The target is a DUF1918 domain-containing protein from Halobacteria.

Target sequence: MAEFSTGDTVRIDIPDETDPDHDSYHGGHGRIIDVVKGEITTITGEQIEEPRYRIRLSDGEELELPAHAIRPPIQ

Starting antibody Fv, with heavy and light chains each numbered sequentially: VH: QVQLVQSGAEVKKPGASVKVSCKASGYSSTYYWMHWVRQAPGQGLEWMGETFFFDGGSTYNEKFKGKATMTRDTSTSTAYMELSSLRSEDTAVYYCTIELDGDIPLLYWGQGTLVTVSS VL: DIVMTQTPLSLSVTPGQPASISCRSSQSLQLSDGTSLLEWYLQKPGQSPKLLIYKASNRFSGVPDRFSGSGSGTGFTLKISRVEAEDVGVYYCFQDYKLPLTFGGGTKLEIK

Predicted starting complex, target first:
Amino acid sequence: MAEFSTGDTVRIDIPDETDPDHDSYHGGHGRIIDVVKGEITTITGEQIEEPRYRIRLSDGEELELPAHAIRPPIQ
Amino acid sequence: QVQLVQSGAEVKKPGASVKVSCKASGYSSTYYWMHWVRQAPGQGLEWMGETFFFDGGSTYNEKFKGKATMTRDTSTSTAYMELSSLRSEDTAVYYCTIELDGDIPLLYWGQGTLVTVSS
Amino acid sequence: DIVMTQTPLSLSVTPGQPASISCRSSQSLQLSDGTSLLEWYLQKPGQSPKLLIYKASNRFSGVPDRFSGSGSGTGFTLKISRVEAEDVGVYYCFQDYKLPLTFGGGTKLEIK
């Protein structure tokens, strides 16, 4: 479970080269400004929590990404 | 215990440059943000910009783009801010202050570096 | 830019009396969880600023409990329940919600 909090430093992980955000953001770093909770409905009708994050990148750009597009920094 | 130690006071003439250093100790990670804050004599605090220490990525307050250049050296745990084309209104105390990985910005502050620009 | 407006610009307080300092932001600083990205700093004479309050109401470790922060969104207050001589200095509010990061203009506290 990859949960992040406001203030956490994260790495952007968008490995699909056909995603238009890949070239712009993949491998970049930022910090989480806000955690926006959301829900998705599974094919069985279950509602599960899927957080989205507002992220300020190291170059100052801000964007909102789903949890699966961010990872802890490599140490 | 995190400590930030800045380089000493500088006296410069108009048109010169100055490079202020800020050495961080007591923190073993490079995943932190170093901020720079200006305080002109008798004035308030003004945020100038920040650098992510790991990758050197920097974000500037638009007011200081072209004036300030923020860099770092990971081998010495030292952040730098260079001011170019100095003018008398650049006379100020310049602070470094650190945002660690977590939720509190500007937690630890350097002692400040007075830069005096006089003809 | 988010403009941070502090009032009053200065105040003079008899020791032992309360003090109250206001900060207003030109935009909401409120996060989705209802907290606000607003900090209070004290700069004592001749010293670097020091953190007092973070996220509007959380007292930083070691800060005396006579200091309290309140407010959300755009309006914030720092209160000192009983002012002491060591509280002299300039108080700044600060927002880390949106770039560029901005401080209020400061409130100078003096002992009467």
């Amino acid at each position: 479970m990859a949960e992040f909090s406001t203030g956490d430093t994260v790495r952007i992980d968008i490995p699909d080269e056909t995603d238009p955000d890949h070239d712009s953001y993949h491998g970049g770093h930022g910090r989480i400004i806000d955690v926006v909770k959301g829900e998705i409905t599974t094919i069985t009708g279950e509602q599960i929590e899927e957080p989205r994050y507002r992220i300020r990148l190291s170059d100052g750009e801000e964007l909102e990404l789903p949890a699966h597009a961010i990872r802890p920094p490599i140490q | 215990q995190v400590q930030l130690v800045q380089s000493g006071a500088e006296v410069k003439k108009p048109g010169a440059s100055v490079k202020v250093s800020c050495k961080a100790s007591g923190y073993s990670s490079t995943y932190y943000w170093m901020h720079w804050v200006r305080q002109a004599p008798g004035q308030g605090l003004e945020w100038m910009g920040e650098t992510f220490f790991f990758d050197g990525g920097s974000t500037y307050n638009e007011k200081f783009k072209g004036k300030a250049t923020m860099t770092r050296d990971t081998s010495t745990s030292t952040a730098y801010m260079e001011l170019s084309s100095l003018r008398s209104e650049d006379t100020a105390v310049y602070y470094c202050t650190i945002e660690l990985d977590g939720d509190i910005p500007l937690l630890y502050w350097g002692q400040g570096t007075l830069v005096t620009v006089s003809s | 830019d988010i403009v941070m407006t502090q009032t009053p610009l200065s105040l003079s307080v008899t020791p032992g009396q309360p003090a109250s300092i206001s900060c207003r932001s030109s935009q909401s600083l409120q996060l989705s969880d209802g907290t606000s990205l607003l900090e209070w700093y004290l700069q004592k004479p001749g010293q670097s600023p020091k953190l007092l309050i973070y996220k509007a109401s959380n007292r930083f470790s070691g800060v005396p409990d006579r200091f309290s922060g309140s407010g959300s969104g755009t309006g914030f207050t720092l209160k000192i329940s009983r002012v002491e001589a060591e509280d002299v200095g300039v108080y700044y509010c600060f927002q880390d919600y949106k770039l560029p990061l901005t401080f209020g203009g400061g409130t100078k506290l003096e002992i009467k």

All structures and outcomes here are computed predictions, and none has been measured.

Q: Does heavy Asp55→Ala leave the predicted affinity of the starting design intact?

A: No, predicted affinity drops sharply. Heavy Asp55, in CDR-H2, hydrogen-bonds to target Ser58. Alanine's methyl group cannot make that bond, and the variant cannot be placed reliably on the target. The aspartate may help anchor the loop, though no dependable new contacts are available to confirm this. The starting design remains the current lead.

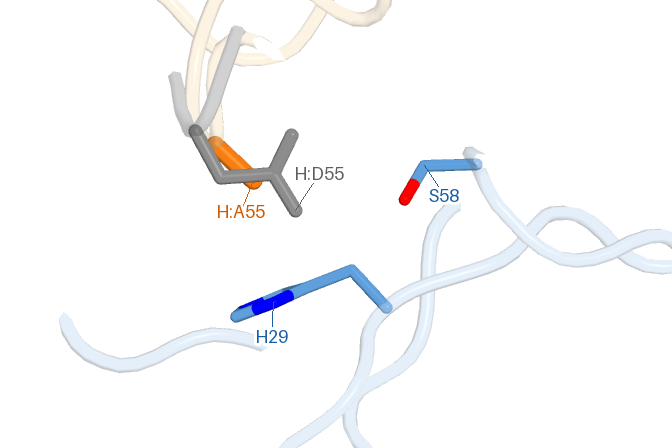
Heavy Asp55→Ala is overlaid on the earlier design's pose, with the old side chain gray, the new one orange, and target His29 and Ser58 blue. In every panel, a dashed line is a polar contact in that particular model; the description keeps to bonds found in a majority of the models.

Q: True or false: heavy Thr30→Leu would boost predicted affinity for the target.

A: True, predicted affinity goes up. The swap puts a larger, nonpolar side chain in CDR-H1, but neither residue keeps a consistent contact with the target, so contacts do not explain the gain. An effect on the loop's shape is one possibility. Heavy Leu30 is carried forward.

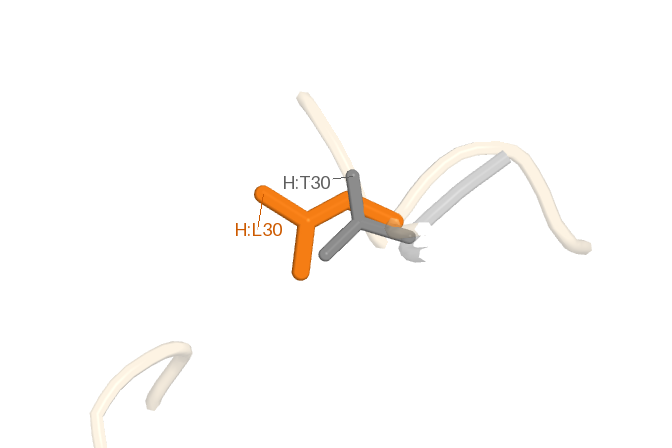
Heavy Thr30→Leu is shown with no target residue near enough to draw.

Q: Which better describes the heavy Phe52→Trp variant: a stronger predicted binder than the current lead, or a weaker one?

A: A much weaker one, as modelled. In CDR-H2, either ring rests against target Thr9, His29 and Ser58, but the surroundings change. Heavy Tyr31 loses its packing against target His29, and heavy Asp55 loses its bond to target Ser58. New packing of heavy Thr59 against target Asp59 and light Leu31 against target Ile33 does not compensate. The bulkier indole probably displaces its neighbours, and phenylalanine stays.

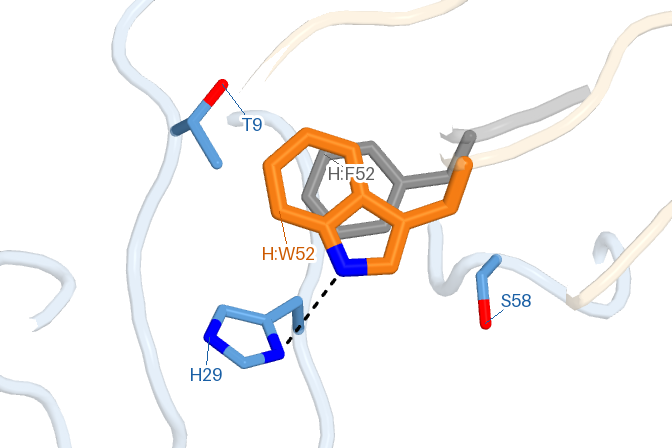
Heavy Phe52→Trp is shown with target Thr9, His29 and Ser58.

Q: Is the heavy Glu99→Ala variant predicted to strengthen or weaken binding to the target?

A: It is predicted to strengthen it. Heavy Glu99, in CDR-H3, lies against target Arg31 and forms a salt bridge with it, whereas alanine only grazes it. In exchange, hydrogen bonds appear from heavy Trp33 to target Thr9, from the heavy Gly102 backbone to target Arg31, and between the backbones of heavy Ser58 and target Ser58. Heavy Asp101 also no longer sits near the like charge of target Asp8. The small side chain may let the loops settle into a fit worth more than the salt bridge. Heavy Ala99 joins the current lead.

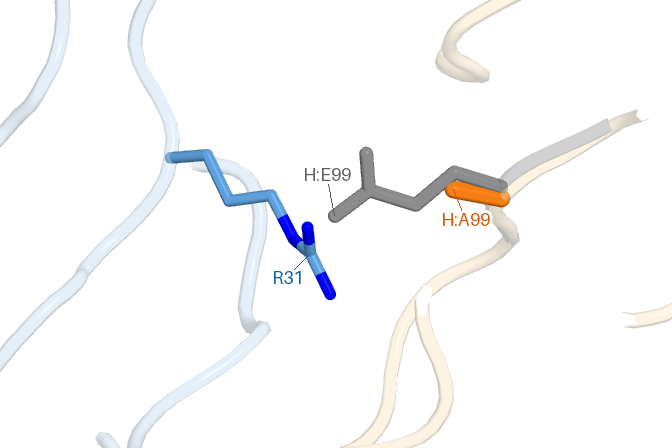
Heavy Glu99→Ala is shown with target Arg31.

Q: Does light Leu101→Tyr leave predicted affinity intact?

A: Yes, predicted affinity is essentially intact. The CDR-L3 leucine hardly reaches target Arg56, while tyrosine hydrogen-bonds to target Arg31 and Arg56, and heavy Glu50 gains a salt bridge to target Arg31. However, the backbone bonds from heavy Gly102 to target Arg31 and from light Tyr97 to target Arg56 disappear, as does the packing of light Leu99 against target Gly60. Gains and losses seem to cancel, and the swap is not kept.

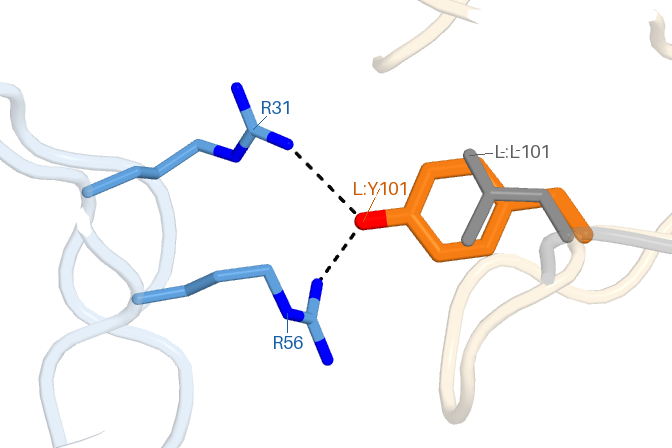
Light Leu101→Tyr is shown with target Arg31 and Arg56.

Q: True or false: heavy Asp101→Ser would raise the computed affinity.

A: False; computed affinity stays about level. This CDR-H3 aspartate hydrogen-bonds to both the backbone and the side chain of target Thr9. Serine keeps only the bond to the backbone, and heavy Thr59 loses its bond to the backbone of target Ser58. A small, neutral hydrogen-bonding group appears to be enough here. The current lead is unchanged.

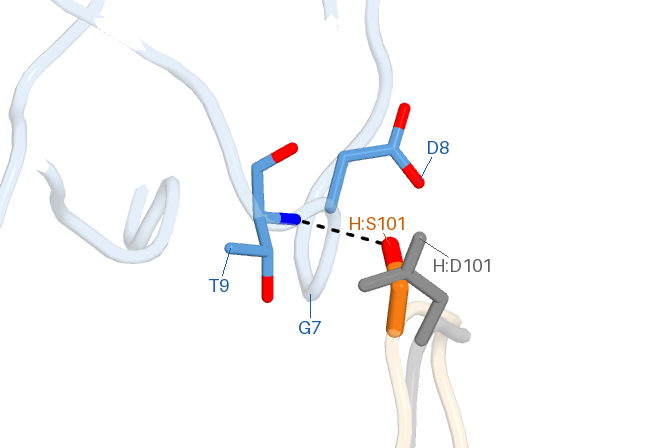
Heavy Asp101→Ser is shown with target Gly7, Asp8 and Thr9.

Q: Is the heavy Asp55→Glu variant expected to be a stronger binder than the current lead, or a weaker one?

A: A weaker one, by prediction. Glutamate keeps the charge and the bond to target Ser58, and it adds packing and hydrogen bonds with target His29. Yet the backbone bond between heavy Ser58 and target Ser58 is lost. The extra methylene may nudge CDR-H2 out of position, and a more flexible side chain generally costs more to hold still. Aspartate stays.

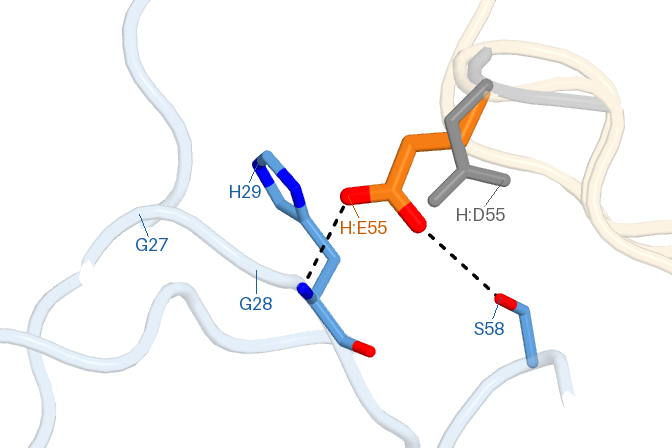
Heavy Asp55→Glu is shown with target Gly27, Gly28, His29 and Ser58.

Q: Is heavy Asp55→Thr predicted to strengthen or weaken binding?

A: It is predicted to weaken it. Threonine only brushes target His29 and Ser58, without aspartate's hydrogen bond. The backbone link between heavy Ser58 and target Ser58 goes too, although heavy Thr59 gains packing against target Asp59. Together with alanine and glutamate, this suggests that the site prefers a carboxylate at just aspartate's reach. The swap is dropped.

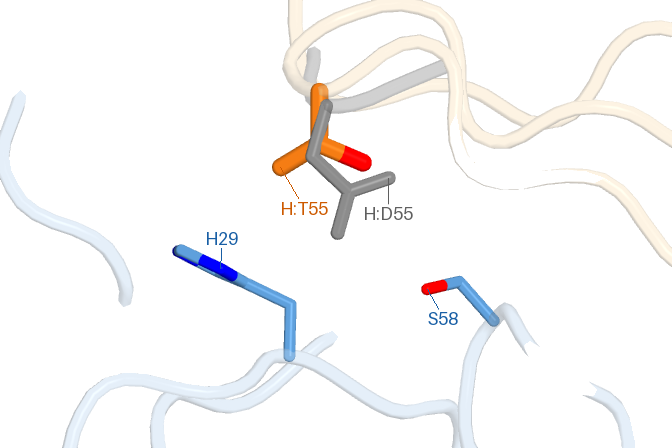
Heavy Asp55→Thr is shown with target His29 and Ser58.

Q: Does light Tyr97→Asp preserve the modelled affinity?

A: Yes, modelled affinity is about the same. Both residues bond to target Arg56 through the CDR-L3 backbone. Aspartate adds a salt bridge and a backbone hydrogen bond to target Arg54, and heavy Glu50 pairs with target Arg31. Against that, light Lys98 now lies near the like charge of target Arg54, and heavy Gly102 loses its backbone bond to target Arg31. These changes plausibly offset one another, and tyrosine is retained.

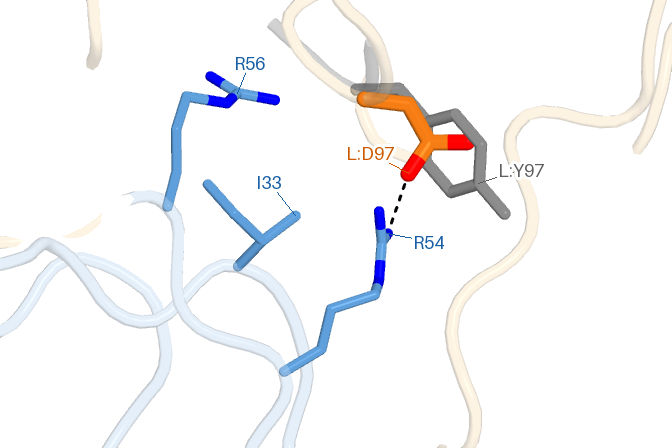
Light Tyr97→Asp is shown with target Ile33, Arg54 and Arg56.

Q: True or false: light Asp96→Ser would boost predicted affinity.

A: False; predicted affinity holds roughly steady. The CDR-L3 aspartate forms a salt bridge with target Arg56, while serine bonds to that arginine through its backbone. Charged groups pay a price for shedding water, which may be why the salt bridge offers little advantage. The current lead keeps aspartate.

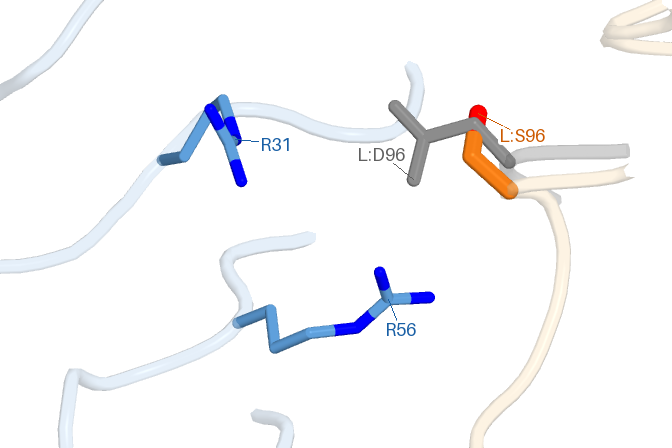
Light Asp96→Ser is shown with target Arg31 and Arg56.

Q: Which better describes heavy Asp103→Pro: a stronger predicted binder than the current lead, or a weaker one?

A: A stronger predicted binder. The CDR-H3 aspartate only skims target Thr6, and proline makes similarly faint contact with target Thr6, Gly7 and Arg31. Heavy Asp101 even loses its bond to the side chain of target Thr9 and is again close to target Asp8, so contacts do not account for the gain. Proline may stiffen the loop in a useful shape, or removing a negative charge may help. Heavy Pro103 is carried forward.

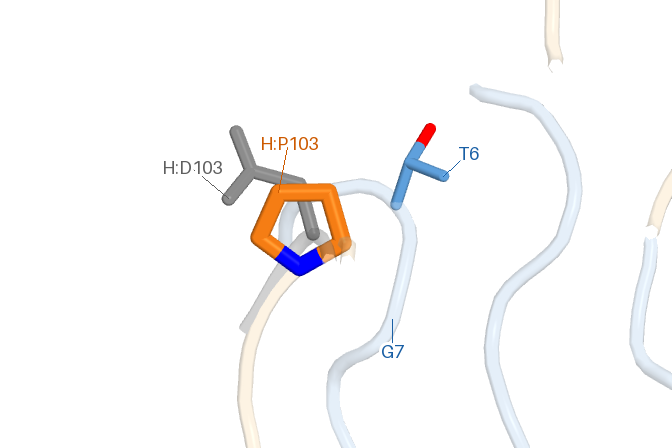
Heavy Asp103→Pro is shown with target Thr6 and Gly7.

Q: Is the light Leu99→Val variant predicted to strengthen or weaken binding?

A: Neither; predicted binding stays about the same. Leucine in CDR-L3 rests against target Arg56 and Gly60, whereas the shorter valine reaches only the arginine. The glycine contact therefore seems to contribute little. Leucine remains in the current lead.

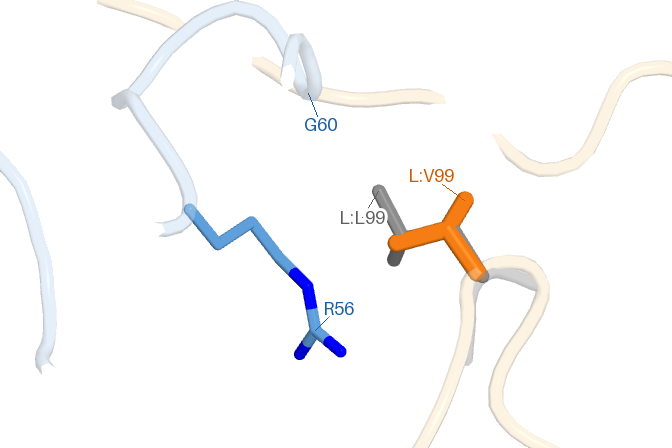
Light Leu99→Val is shown with target Arg56 and Gly60.

Q: With heavy Pro103 now in place, does heavy Asp101→Ser leave predicted affinity intact?

A: Yes, predicted affinity is again intact. Serine keeps the hydrogen bond to the backbone of target Thr9 and removes the negative charge near target Asp8. Since that relief brings no clear benefit, the repulsion is probably mild. The swap is not adopted.

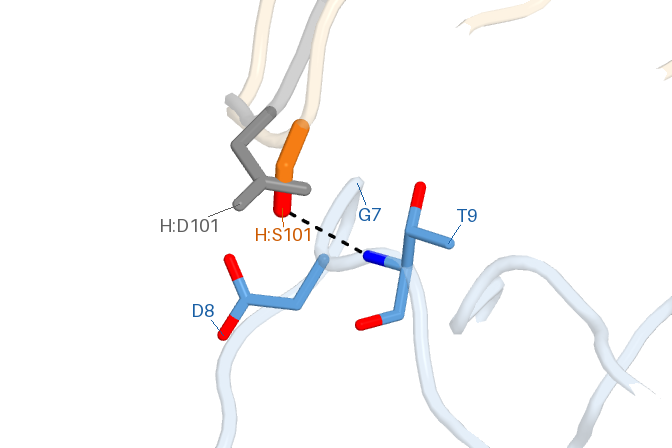
Heavy Asp101→Ser is shown beside target Gly7, Asp8 and Thr9.

Q: True or false: heavy Thr59→Gln would increase the expected affinity.

A: False; expected affinity stays level. This CDR-H2 threonine bonds to the backbones of target Ser58 and Gly60 and lies against the glycine. Glutamine bonds to the backbones of target Ser58 and Asp59 and contacts target Asp59 and Gly60, while light Leu99 loses its packing against target Gly60. Either polar side chain seems able to serve this stretch of backbone. Threonine stays.

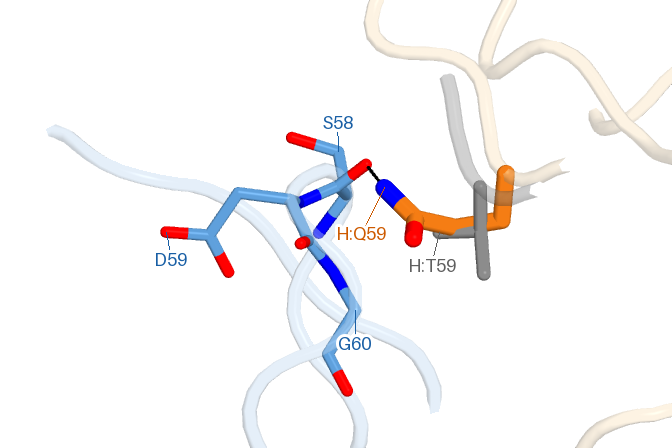
Heavy Thr59→Gln is shown with target Ser58, Asp59 and Gly60.

Q: Is heavy Tyr31→Lys modelled as a stronger binder than the current lead, or a weaker one?

A: It is modelled as a weaker one. The CDR-H1 tyrosine nestles against target His29, Pro73 and Ile74 and bonds to the isoleucine's backbone. Lysine keeps that bond and the proline contact but gives up the other packing. A slender, charged chain apparently cannot replace the ring's broad surface, and tyrosine is kept.

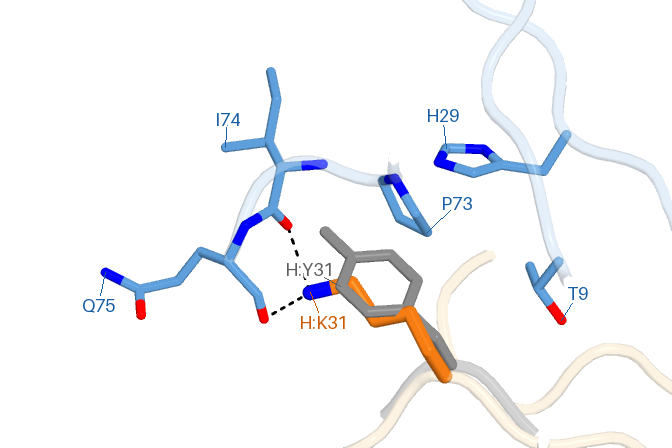
Heavy Tyr31→Lys is shown with target Thr9, His29, Pro73, Ile74 and Gln75.

Q: Is heavy Ser58→Gly predicted to strengthen or weaken binding?

A: Neither; predicted binding is about unchanged. In the current lead, this CDR-H2 serine makes only glancing contact with target Ser58 and Asp59. Glycine forms a backbone-to-backbone bond with target Ser58, and heavy Asp101 regains its bond to the side chain of target Thr9. Meanwhile heavy Thr59 loses its bond to the backbone of target Ser58 and its packing against target Gly60. The trade looks even, and serine stays.

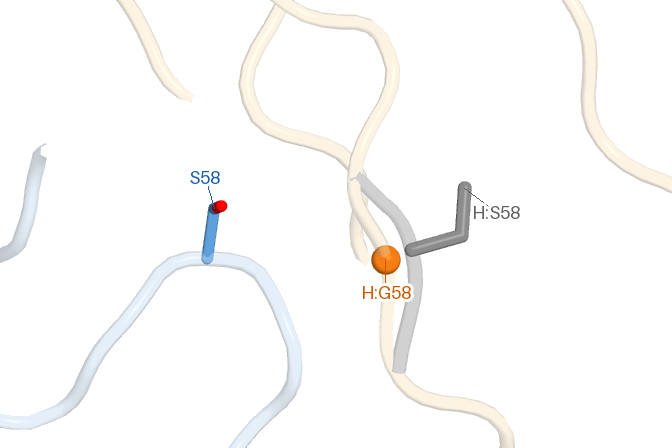
Heavy Ser58→Gly is shown with target Ser58.

The best design overall carries heavy Thr30→Leu, Glu99→Ala and Asp103→Pro. It is predicted to bind far better than the starting design, and its interface is modelled with confidence.

Final sequence: VH: QVQLVQSGAEVKKPGASVKVSCKASGYSSLYYWMHWVRQAPGQGLEWMGETFFFDGGSTYNEKFKGKATMTRDTSTSTAYMELSSLRSEDTAVYYCTIALDGPIPLLYWGQGTLVTVSS VL: DIVMTQTPLSLSVTPGQPASISCRSSQSLQLSDGTSLLEWYLQKPGQSPKLLIYKASNRFSGVPDRFSGSGSGTGFTLKISRVEAEDVGVYYCFQDYKLPLTFGGGTKLEIK

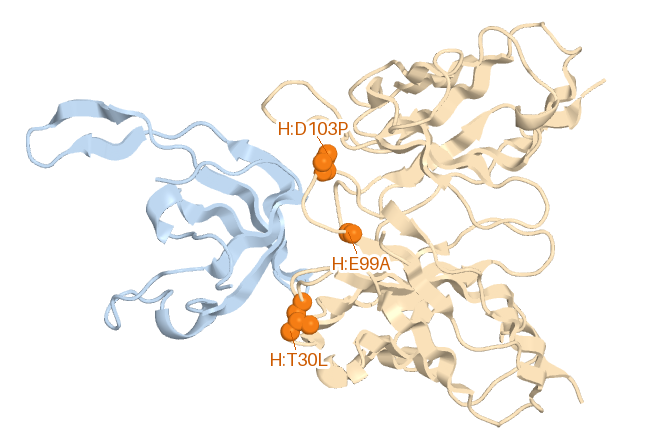
The whole final complex is shown with the target pale blue, the binder pale orange, and the side chains that differ from the start as orange spheres.

Against this target, the predictions favor aromatic packing around target His29 and a closely fitted CDR-H2. That means tyrosine at heavy 31, which also covers target Pro73 and Ile74, phenylalanine at heavy 52, and aspartate at heavy 55 to bond with target Ser58. Heavy Trp33 and Phe54 add packing, and light Leu31 and Ser32 meet target Asp34, though no swap tests these positions.

In CDR-H3, the predictions favor a small alanine at heavy 99 and proline at heavy 103, with the loop's backbone bonding to target Gly7 and Arg31. Leucine at heavy 30 is favored without any lasting target contact. There is more latitude at heavy 59 and 101, where another polar side chain can bond to the target's backbone, and in CDR-L3 opposite target Arg54 and Arg56.

The swaps to avoid are tryptophan at heavy 52, lysine at heavy 31, and alanine, threonine or glutamate at heavy 55. Extra salt bridges or hydrogen bonds to the target's arginines bring no predicted gain when existing backbone bonds are lost in exchange.